The target is human Stonin-2 (STON2).

Target sequence: EEEITVDVRDEFSGIVSKGDNQILQHHVLTRIHILSFLSGLAECRLGLNDILVKGNEIVLRQDIMPTTTTKWIKLHECRFHGCVDEDVFHNSRVILFNPLDACRFELMRFRTVFAEKTLPFTLRTATSVNGAEVEVQSWLRMSTGFSANRDPLTQVPCENVMIRYPVPSEWVKNFRRESVLGEKSLKAKVNRGASFGSTSVSGSEPVMRVTLGTAKYEHAFNSIVWRINRLPDKNSASGHPHCFFCHLELGSDREVPSRFANHVNVEFSMPTTSASKASVRSISVEDKTDVRKWVNYSAHYSYQVALGSIW

Starting minibinder sequence: KTKTVKLKVEGMDGPSKEAFRDALKILEALSKLPGVETVRVFIEDGTVYVIYDPSKTSPEEIIKAIEEAGFKAELVSVEEK

Folding the sequences together gives this model.
């Protein structure tokens, strides 16, 4: 049976402010992939919510795809697979192509902007370095300013959340590689004997606590990594913050840098949505009237939370 | 303030390469006419909706532009939006 699938993937990158995570700079790269099973020489047309064609559409009513947004977006720096007729695009903004048969390929990519004013959650972070002692705390809250968070019935999760706290290489030998399970409050394995103030036998061993997910040092990233499978969690809907805490005591003051890292890295994916509101408005296949048509959306976010100048 | 004119273009009756190319010619012709804001062409039956500025153009001028591009068009209705 004949079908065509259009995958729209947004990649958000940027830098946000320390406290309220205001977006300081960003861009979105959108990639569109095609997988088709069409008999004969199939000529296809793809209609996007490109603001340069707003309302100037040539359609069959059967080719119109379900509405996902009322917004029209700017497409910058469009790049195309060789199967796209670029002269037609240049002259008329029509995306006309003959897809590769039964082979998933990137039809096009372009740059655009984030369609929201805020990100799905905020991450507040406080750090201190005092002699040989380092302390990091973060508070994660779902943002009510993000459209998908306002209605539980239409809420789209953030999946595979990864928050990375870069750690100077001098400290790596002192970390234990234990995960910390989420608990009712900030808790972790605590060496009560060492904290009794007698010795520093376990003074190089970090204490890490999370209220959701896990935290451990990951050599692949040279970072302490806080991982959360899915947001929001049950408790997120009540406005409850999710917390990270890390305290470590280095064994020598010659190993302690004068400040903590300048940023924290945040990464996650959101299924079934786009960061830019890029949207497929129509899919046409020449001389065919009975083609199954599918559109999938996803977004990946990777950005830095600026910790600012500590000094 | 804009108006919408609905037109019927003769000879468009389905999803063919010729119908798409004809629709492109109509869209290109109307894009050159001052006062035309948007054009939507339904190629299965030749229905064309044009949103325009009545201080700059008229349904008569829109039809004339389509006819100069080589197509016959009939006025169906005019609506104010």
């Amino acid at each position: 049976e004949e079908e065509i699938t259009v995958d729209v993937r947004d990649e958000f990158s940027g830098i946000v402010s320390k406290g309220d995570n205001q977006i300081l700079q960003h861009h979105v790269l959108t990639r569109i992939h095609i997988l088709s099973f069409l008999s004969g020489l199939a000529e296809c047309r793809l209609g996007l919510n490109d603001i340069l064609v707003k309302g100037n559409e040539i359609v069959l009513r059967q080719d119109i795809m379900p509405t996902t947004t009322t917004k029209w977006i700017k497409l910058h720096e469009c790049r195309f697979h060789g199967c796209v007729d670029e002269d037609v695009f240049h002259n008329s903004r029509v995306i006309l192509f003959n897809p590769l048969d039964a082979c998933r390929f990137e039809l096009m990519r372009f740059r655009t902007v984030f369609a929201e004013k805020t990100l799905p959650f905020t991450l507040r972070t406080a750090t201190s370095v005092n002699g040989a002692e380092v302390e990091v705390q973060s508070w994660l809250r779902m943002s009510t300013g993000f459209s998908a968070n306002r209605d539980p019935l239409t809420q789209v999760p953030c999946e595979n959340v990864m928050i990375r706290y870069p750690v100077p290489s001098e400290w790596v030998k002192n970390f234990r590689r234990e995960s910390v399970l989420g608990e009712k409050s900030l808790k972790a394995k605590v060496n009560r004997g060492a904290s009794f103030g007698s010795t520093s036998v376990s003074g190089s061993e970090p204490v890490m606590r999370v209220t959701l997910g896990t935290a451990k040092y990951e050599h692949a990233f040279n970072s302490i990594v806080w991982r959360i499978n899915r947001l929001p969690d049950k408790n997120s809907a009540s406005g409850h913050p999710h917390c990270f805490f890390c305290h470590l005591e280095l064994g020598s003051d010659r190993e302690v840098p004068s400040r903590f890292a300048n940023h924290v890295n945040v990464e996650f994916s959101m299924p079934t949505t786009s960061a830019s509101k890029a949207s497929v408005r129509s899919i046409s296949v020449e001389d065919k009237t009975d083609v199954r048509k599918w559109v999938n959306y996803s977004a990946h976010y990777s950005y830095q939370v600026a910790l600012g100048s500590i000094w | 303030k804009t108006k919408t004119v609905k037109l019927k273009v003769e000879g468009m009756d389905g999803p063919s390469k010729e119908a798409f190319r004809d629709a492109l010619k109509i869209l290109e012709a109307l894009s050159k006419l001052p006062g035309v804001e948007t054009v939507r062409v339904f190629i299965e039956d030749g229905t064309v909706y044009v949103i325009y500025d009545p201080s700059k153009t008229s349904p008569e001028e829109i039809i004339k532009a389509i006819e100069e591009a080589g197509f016959k068009a009939e006025l169906v209705s005019v609506e104010e939006k």

All structures and binding effects described here were inferred by computation rather than measured.

## Candidate 1: F20W, L24M, T38S

In the binder's first helix, F20 lay against target R45, I58 and V94, and L24 against target I58. In its second strand, T38 touched target G55. With all three replaced, predicted affinity rose, and the edits were kept.

W20 retained target R45 and I58 but lost V94, M24 added target S92, and S38 still touched target G55. Methionine's longer reach may have helped, but no edit could be credited alone.

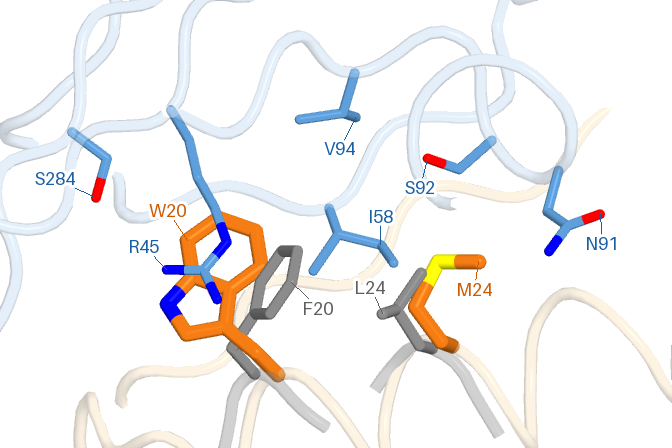
F20W and L24M, with old side chains gray, new ones orange, and target residues including R45, I58 and S92 blue. In every panel, a dashed line is a polar contact in that particular model; the text follows the consensus of the predictions, so the two can differ.

## Candidate 2: K17N, R40N

The binder's helical K17 grazed target E43 and E286, while R40, in the second strand, formed a salt bridge with target E57 near the like-charged target R281. This candidate probably scored below the best design so far and was dropped.

N17 hydrogen-bonded to target R45 and E286, and N40 touched target G55 and bonded to the E57 backbone. These neutral contacts may not have repaid the lost salt bridge.

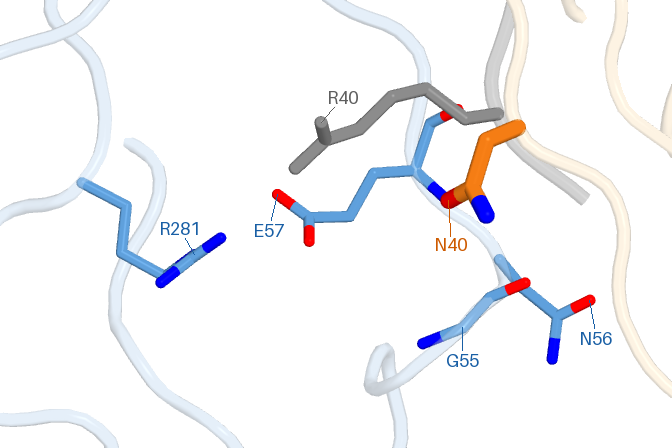
R40N beside target G55, E57 and R281.

## Candidate 3: P15M, K17H

P15, in a binder loop, rested on target L60, and K17 lightly brushed target E43 and E286. Replacing both left predicted affinity about level, so neither edit was retained. M15 still covered target L60, perhaps an even hydrophobic exchange, while H17 found no lasting partner.

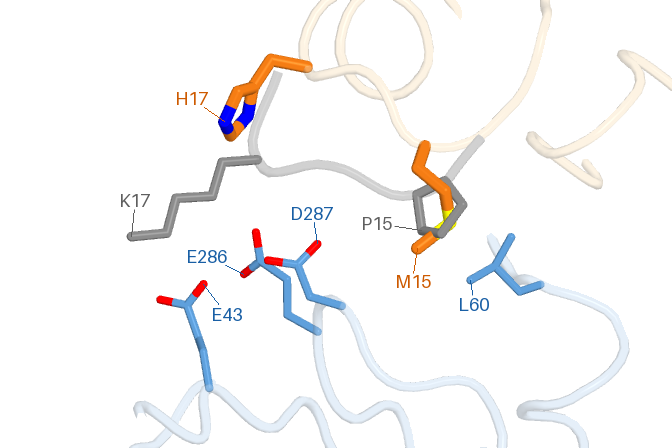
P15M and K17H near target E43, L60, E286 and D287.

## Candidate 4: W20F

This edit restored phenylalanine where binder W20 met target R45 and I58. The candidate scored about the same, and tryptophan stayed. F20 held both contacts and regained target V94, suggesting that either aromatic ring suited this patch.

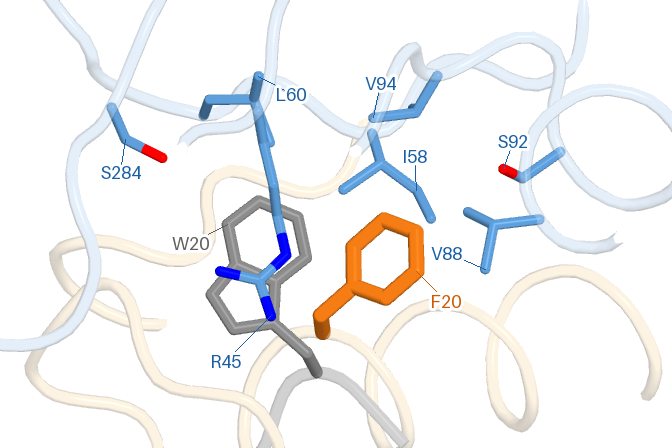
W20F among target residues including R45, I58 and V94.

## Candidate 5: K6E, S16T

Neither K6, in the binder's first strand, nor S16, in the loop before its first helix, touched the target consistently. The modelled interface improved, and both edits were carried forward. E6 and T16 also lacked steady partners, so the contacts did not explain the gain.

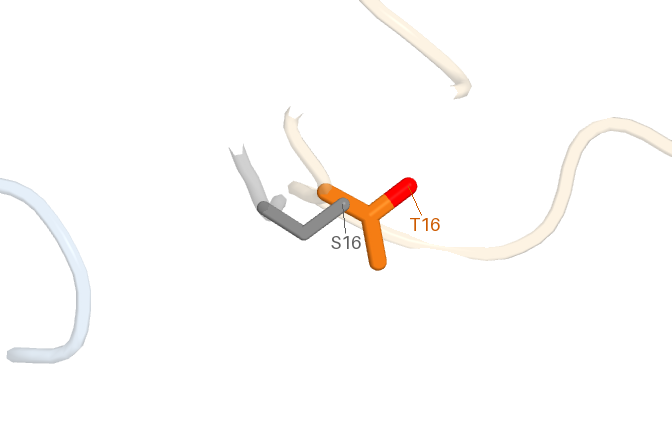
S16T, with no target residue near enough to draw.

## Candidate 6: E44Y

E44, in the loop after the binder's second strand, lay against target L60 and R61, forming both a salt bridge and a hydrogen bond to the backbone of R61. Predicted affinity fell sharply with tyrosine, and the edit was discarded.

The binder adopted a different pose, with Y44 only skimming target A102, C103 and R104. Tyrosine is bulky and uncharged, so it probably could not replace the carboxylate that helped fix this loop against target R61.

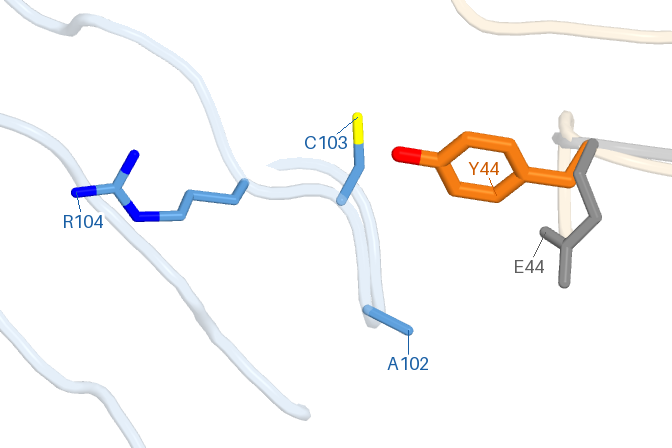
E44Y near target A102, C103 and R104, with the old binder laid onto the new pose.

## Candidate 7: L27M, E37K

L27, in the binder's first helix, contacted target N56 and I58, while E37, in the second strand, just reached target K54 and N56. The candidate was expected to be a stronger binder and became the best design so far.

M27 added target E57, while K37 remained peripheral. Elsewhere, binder F42 gained target I64, and binder T47 hydrogen-bonded to target R61. Flexible methionine may have fitted the target strand more closely, though the charge reversal could also have contributed.

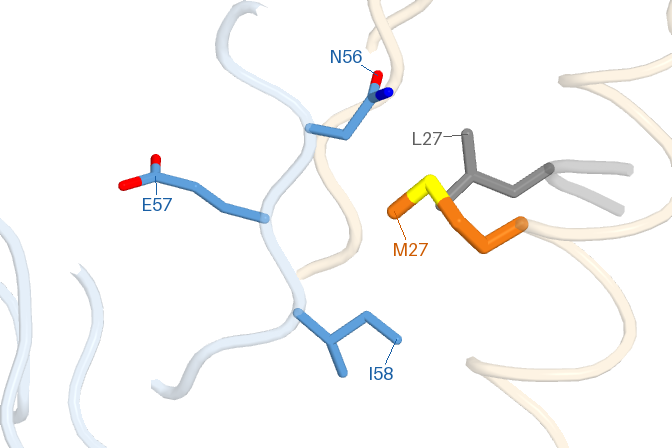
L27M alongside target N56, E57 and I58.

## Candidate 8: K17R, S31Q, I51F

Binder K17 now leaned on target E286, whereas S31 in the first helix and I51 in the third strand had no steady partners. The edits were expected to leave affinity essentially unchanged and were not kept.

R17 formed salt bridges with target E43 and E286, Q31 grazed target N56, and F51 stayed out of contact. Losing the recently gained contacts of binder F42 and T47 may have offset the new bridges.

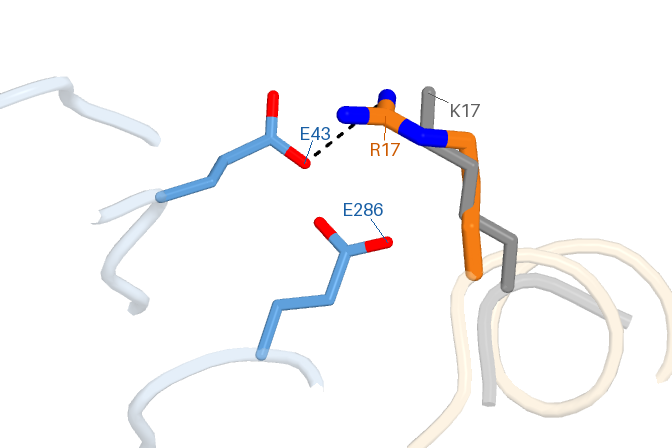
K17R beside target E43 and E286.

## Candidate 9: K17R, S31Q, Y49W

Binder K17, against target E286, and S31 were edited again, this time with Y49, a third-strand residue that, like S31, lacked steady target contact. Predicted affinity hardly moved, and the best design so far stood.

R17 again bridged both target glutamates, Q31 hydrogen-bonded to target N56, and W49 found no partner. Binder V41, F42 and T47 lost contacts, possibly cancelling the gains.

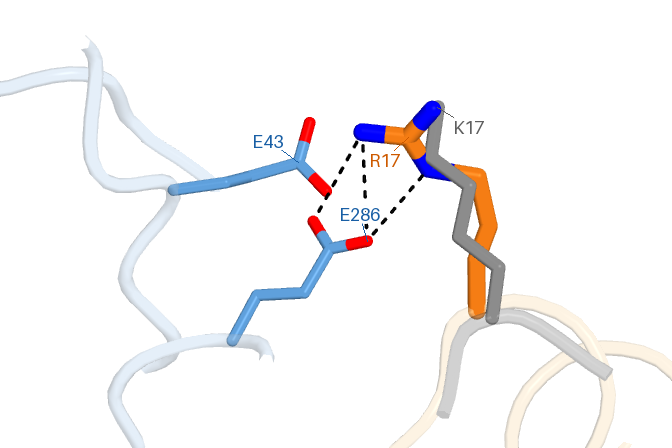
K17R with target E43 and E286.

## Candidate 10: P15Y, F42W, I43W

Binder P15 touched target L60, D287 and T289, sharing a backbone hydrogen bond with D287. F42, in the second strand, covered target V59, R61 and I64, and the following loop residue, I43, touched target L60 and bonded to the V59 backbone. This candidate scored far below the best design so far and was rejected.

No reliable binding pose emerged, so new contacts could not be assigned. The larger rings plausibly crowded the surface around target L60, but no single edit could be blamed.

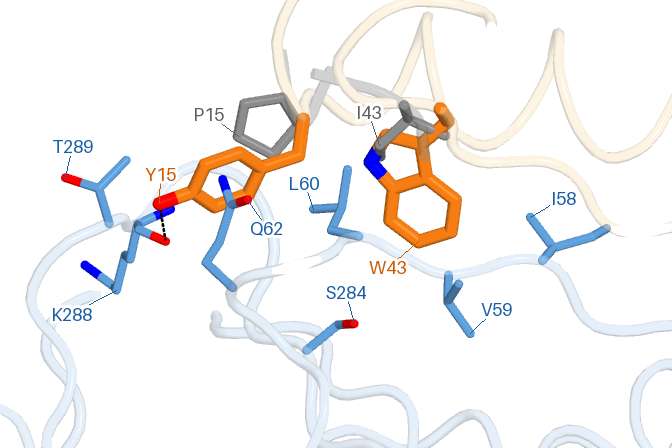
P15Y and I43W with target residues including V59, L60 and T289.

## Candidate 11: K17R, R21E, S31Q

All three edits lay in the binder's first helix, where K17 touched target E286, and R21 and S31 made no lasting contact. The modelled interface improved slightly, and the edits were adopted.

R17 formed salt bridges with target E43 and E286, Q31 brushed target N56, and binder V39 gained a backbone bond to target G55, while binder V41, F42 and T47 lost contacts. E21 had no steady partner. Because K17R and S31Q had appeared twice without benefit, R21E may have helped indirectly, but it was never tested alone.

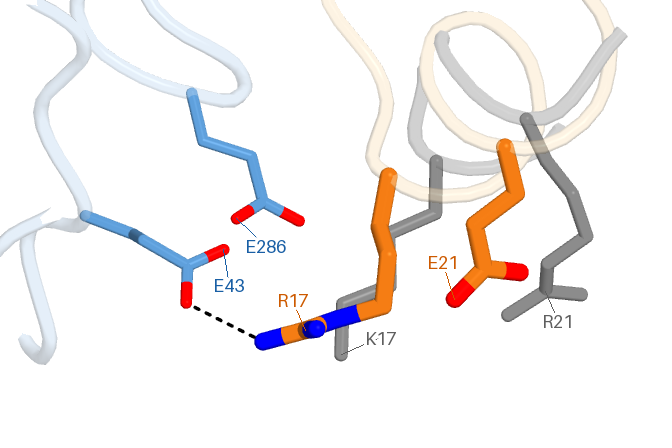
K17R and R21E, shown with target E43 and E286.

## Candidate 12: K3V, E18R, V41I

The binder's first-strand K3 and helical E18 had no steady target contact, while V41, in the second strand, paired its backbone with target E57 and V59. The candidate scored about level and was set aside.

I41 preserved that pairing and reached target I58, while V3 and R18 remained unengaged. Binder R17 came close to the like-charged target R45, perhaps countering the extra packing.

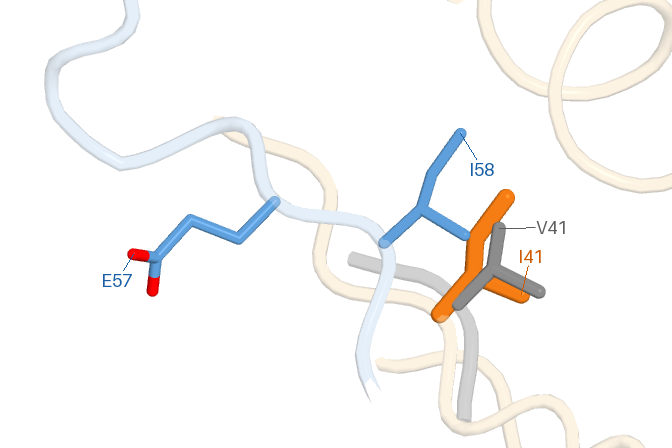
V41I next to target E57 and I58.

## Candidate 13: I43R

Binder I43 rested its side chain on target L60 and bonded through its backbone to target V59. Arginine was expected to reduce affinity, so isoleucine remained.

R43 kept those contacts, touched target I58 and formed a salt bridge with target E286. However, both it and binder R17 sat near target R45, and binder P15 lost its hold on target D287 and T289. Repulsion and the loosened loop probably outweighed the new bridge.

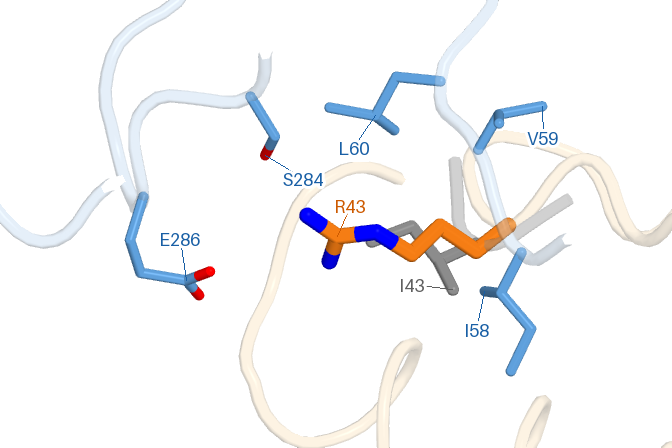
I43R among target I58, V59, L60, S284 and E286.

## Candidate 14: K3V, E80T

K3 and E80, in the binder's first and fourth strands, made no consistent contact with the target. Predicted affinity stayed much the same, and neither edit was kept. The replacements were equally uninvolved, and although binder R17 lost its salt bridge with target E286, this apparently cost little.

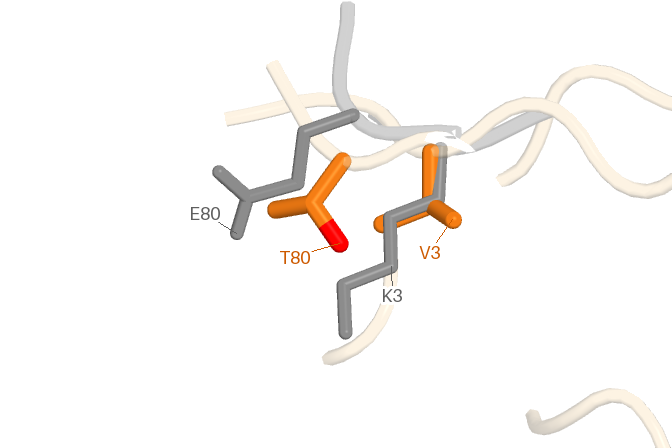
K3V and E80T, with no target residue near enough to draw.

## Candidate 15: M24L

This edit returned leucine to the helix position where binder M24 touched target I58 and S92. The modelled interface neither improved nor deteriorated appreciably, and methionine stayed. L24 touched only target I58, suggesting that reaching target S92 was dispensable.

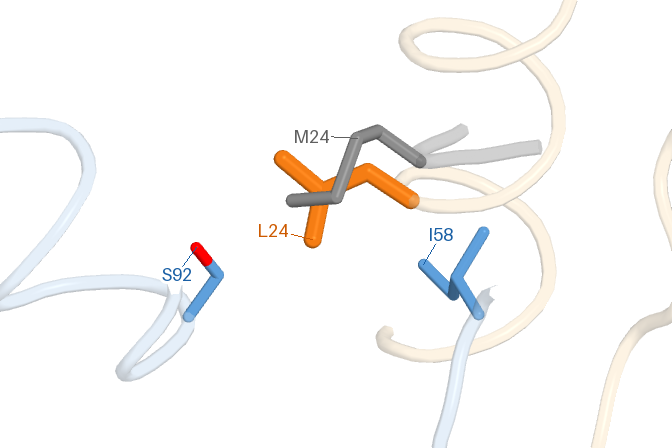
M24L beside target I58 and S92.

## Candidate 16: K3V, M24L

Binder M24, against target I58 and S92, was replaced together with K3, which had no steady partner. The candidate scored on a par with the best design so far and was not adopted. V3 found no partner, L24 again kept only target I58, and binder R17 lost its bridge to target E286. Either hydrophobic side chain seemed adequate at position 24.

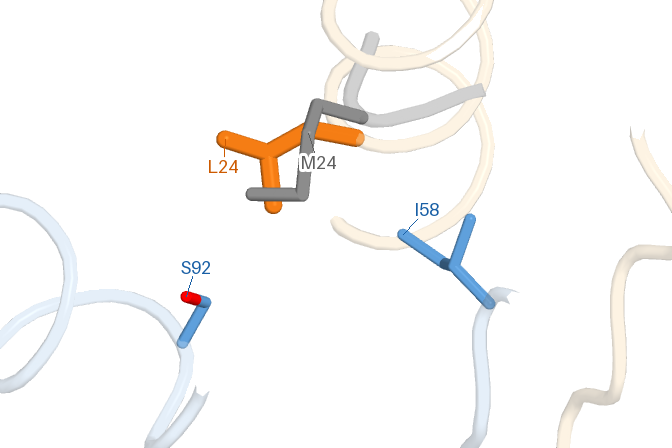
M24L with target I58 and S92.

## What the predictions favored

Candidate 11 was the best overall and was expected to be a far stronger binder than the start. It carried K6E, S16T, K17R, F20W, R21E, L24M, L27M, S31Q, E37K and T38S.

Final sequence: KTKTVELKVEGMDGPTREAWEDAMKIMEALQKLPGVKSVRVFIEDGTVYVIYDPSKTSPEEIIKAIEEAGFKAELVSVEEK

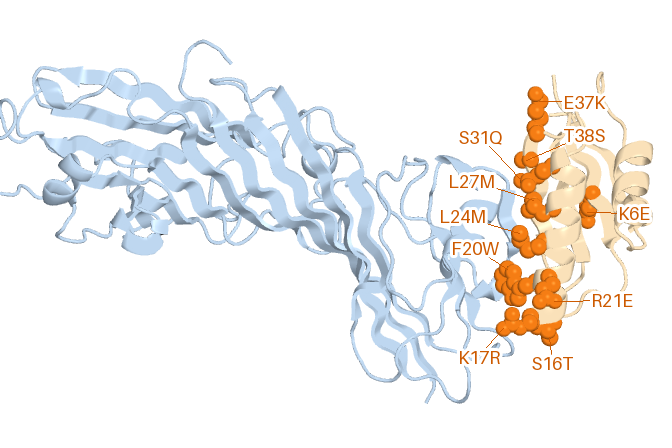
The final complex, with the target pale blue, the binder pale orange and side chains that differ from the start as orange spheres.

The predictions favored a binder whose backbone at V39, V41 and I43 paired with the target stretch from G55 to V59. Beside it, the binder helix covered target I58 with A23, tryptophan or phenylalanine at 20, methionine or leucine at 24, and methionine at 27. Binder P15, F42 and I43 supplied nonpolar surface around target V59 to R61.

Complementary charges bordered this core. Binder E44 and D45 met target R61, and binder R40 probably helped by pairing with target E57. Binder R17 reached target E43 and E286, with little clear predicted benefit.

The predictions argued against trading the acid at binder position 44 for an aromatic ring, placing a positive charge at 43, or enlarging 15, 42 and 43 together.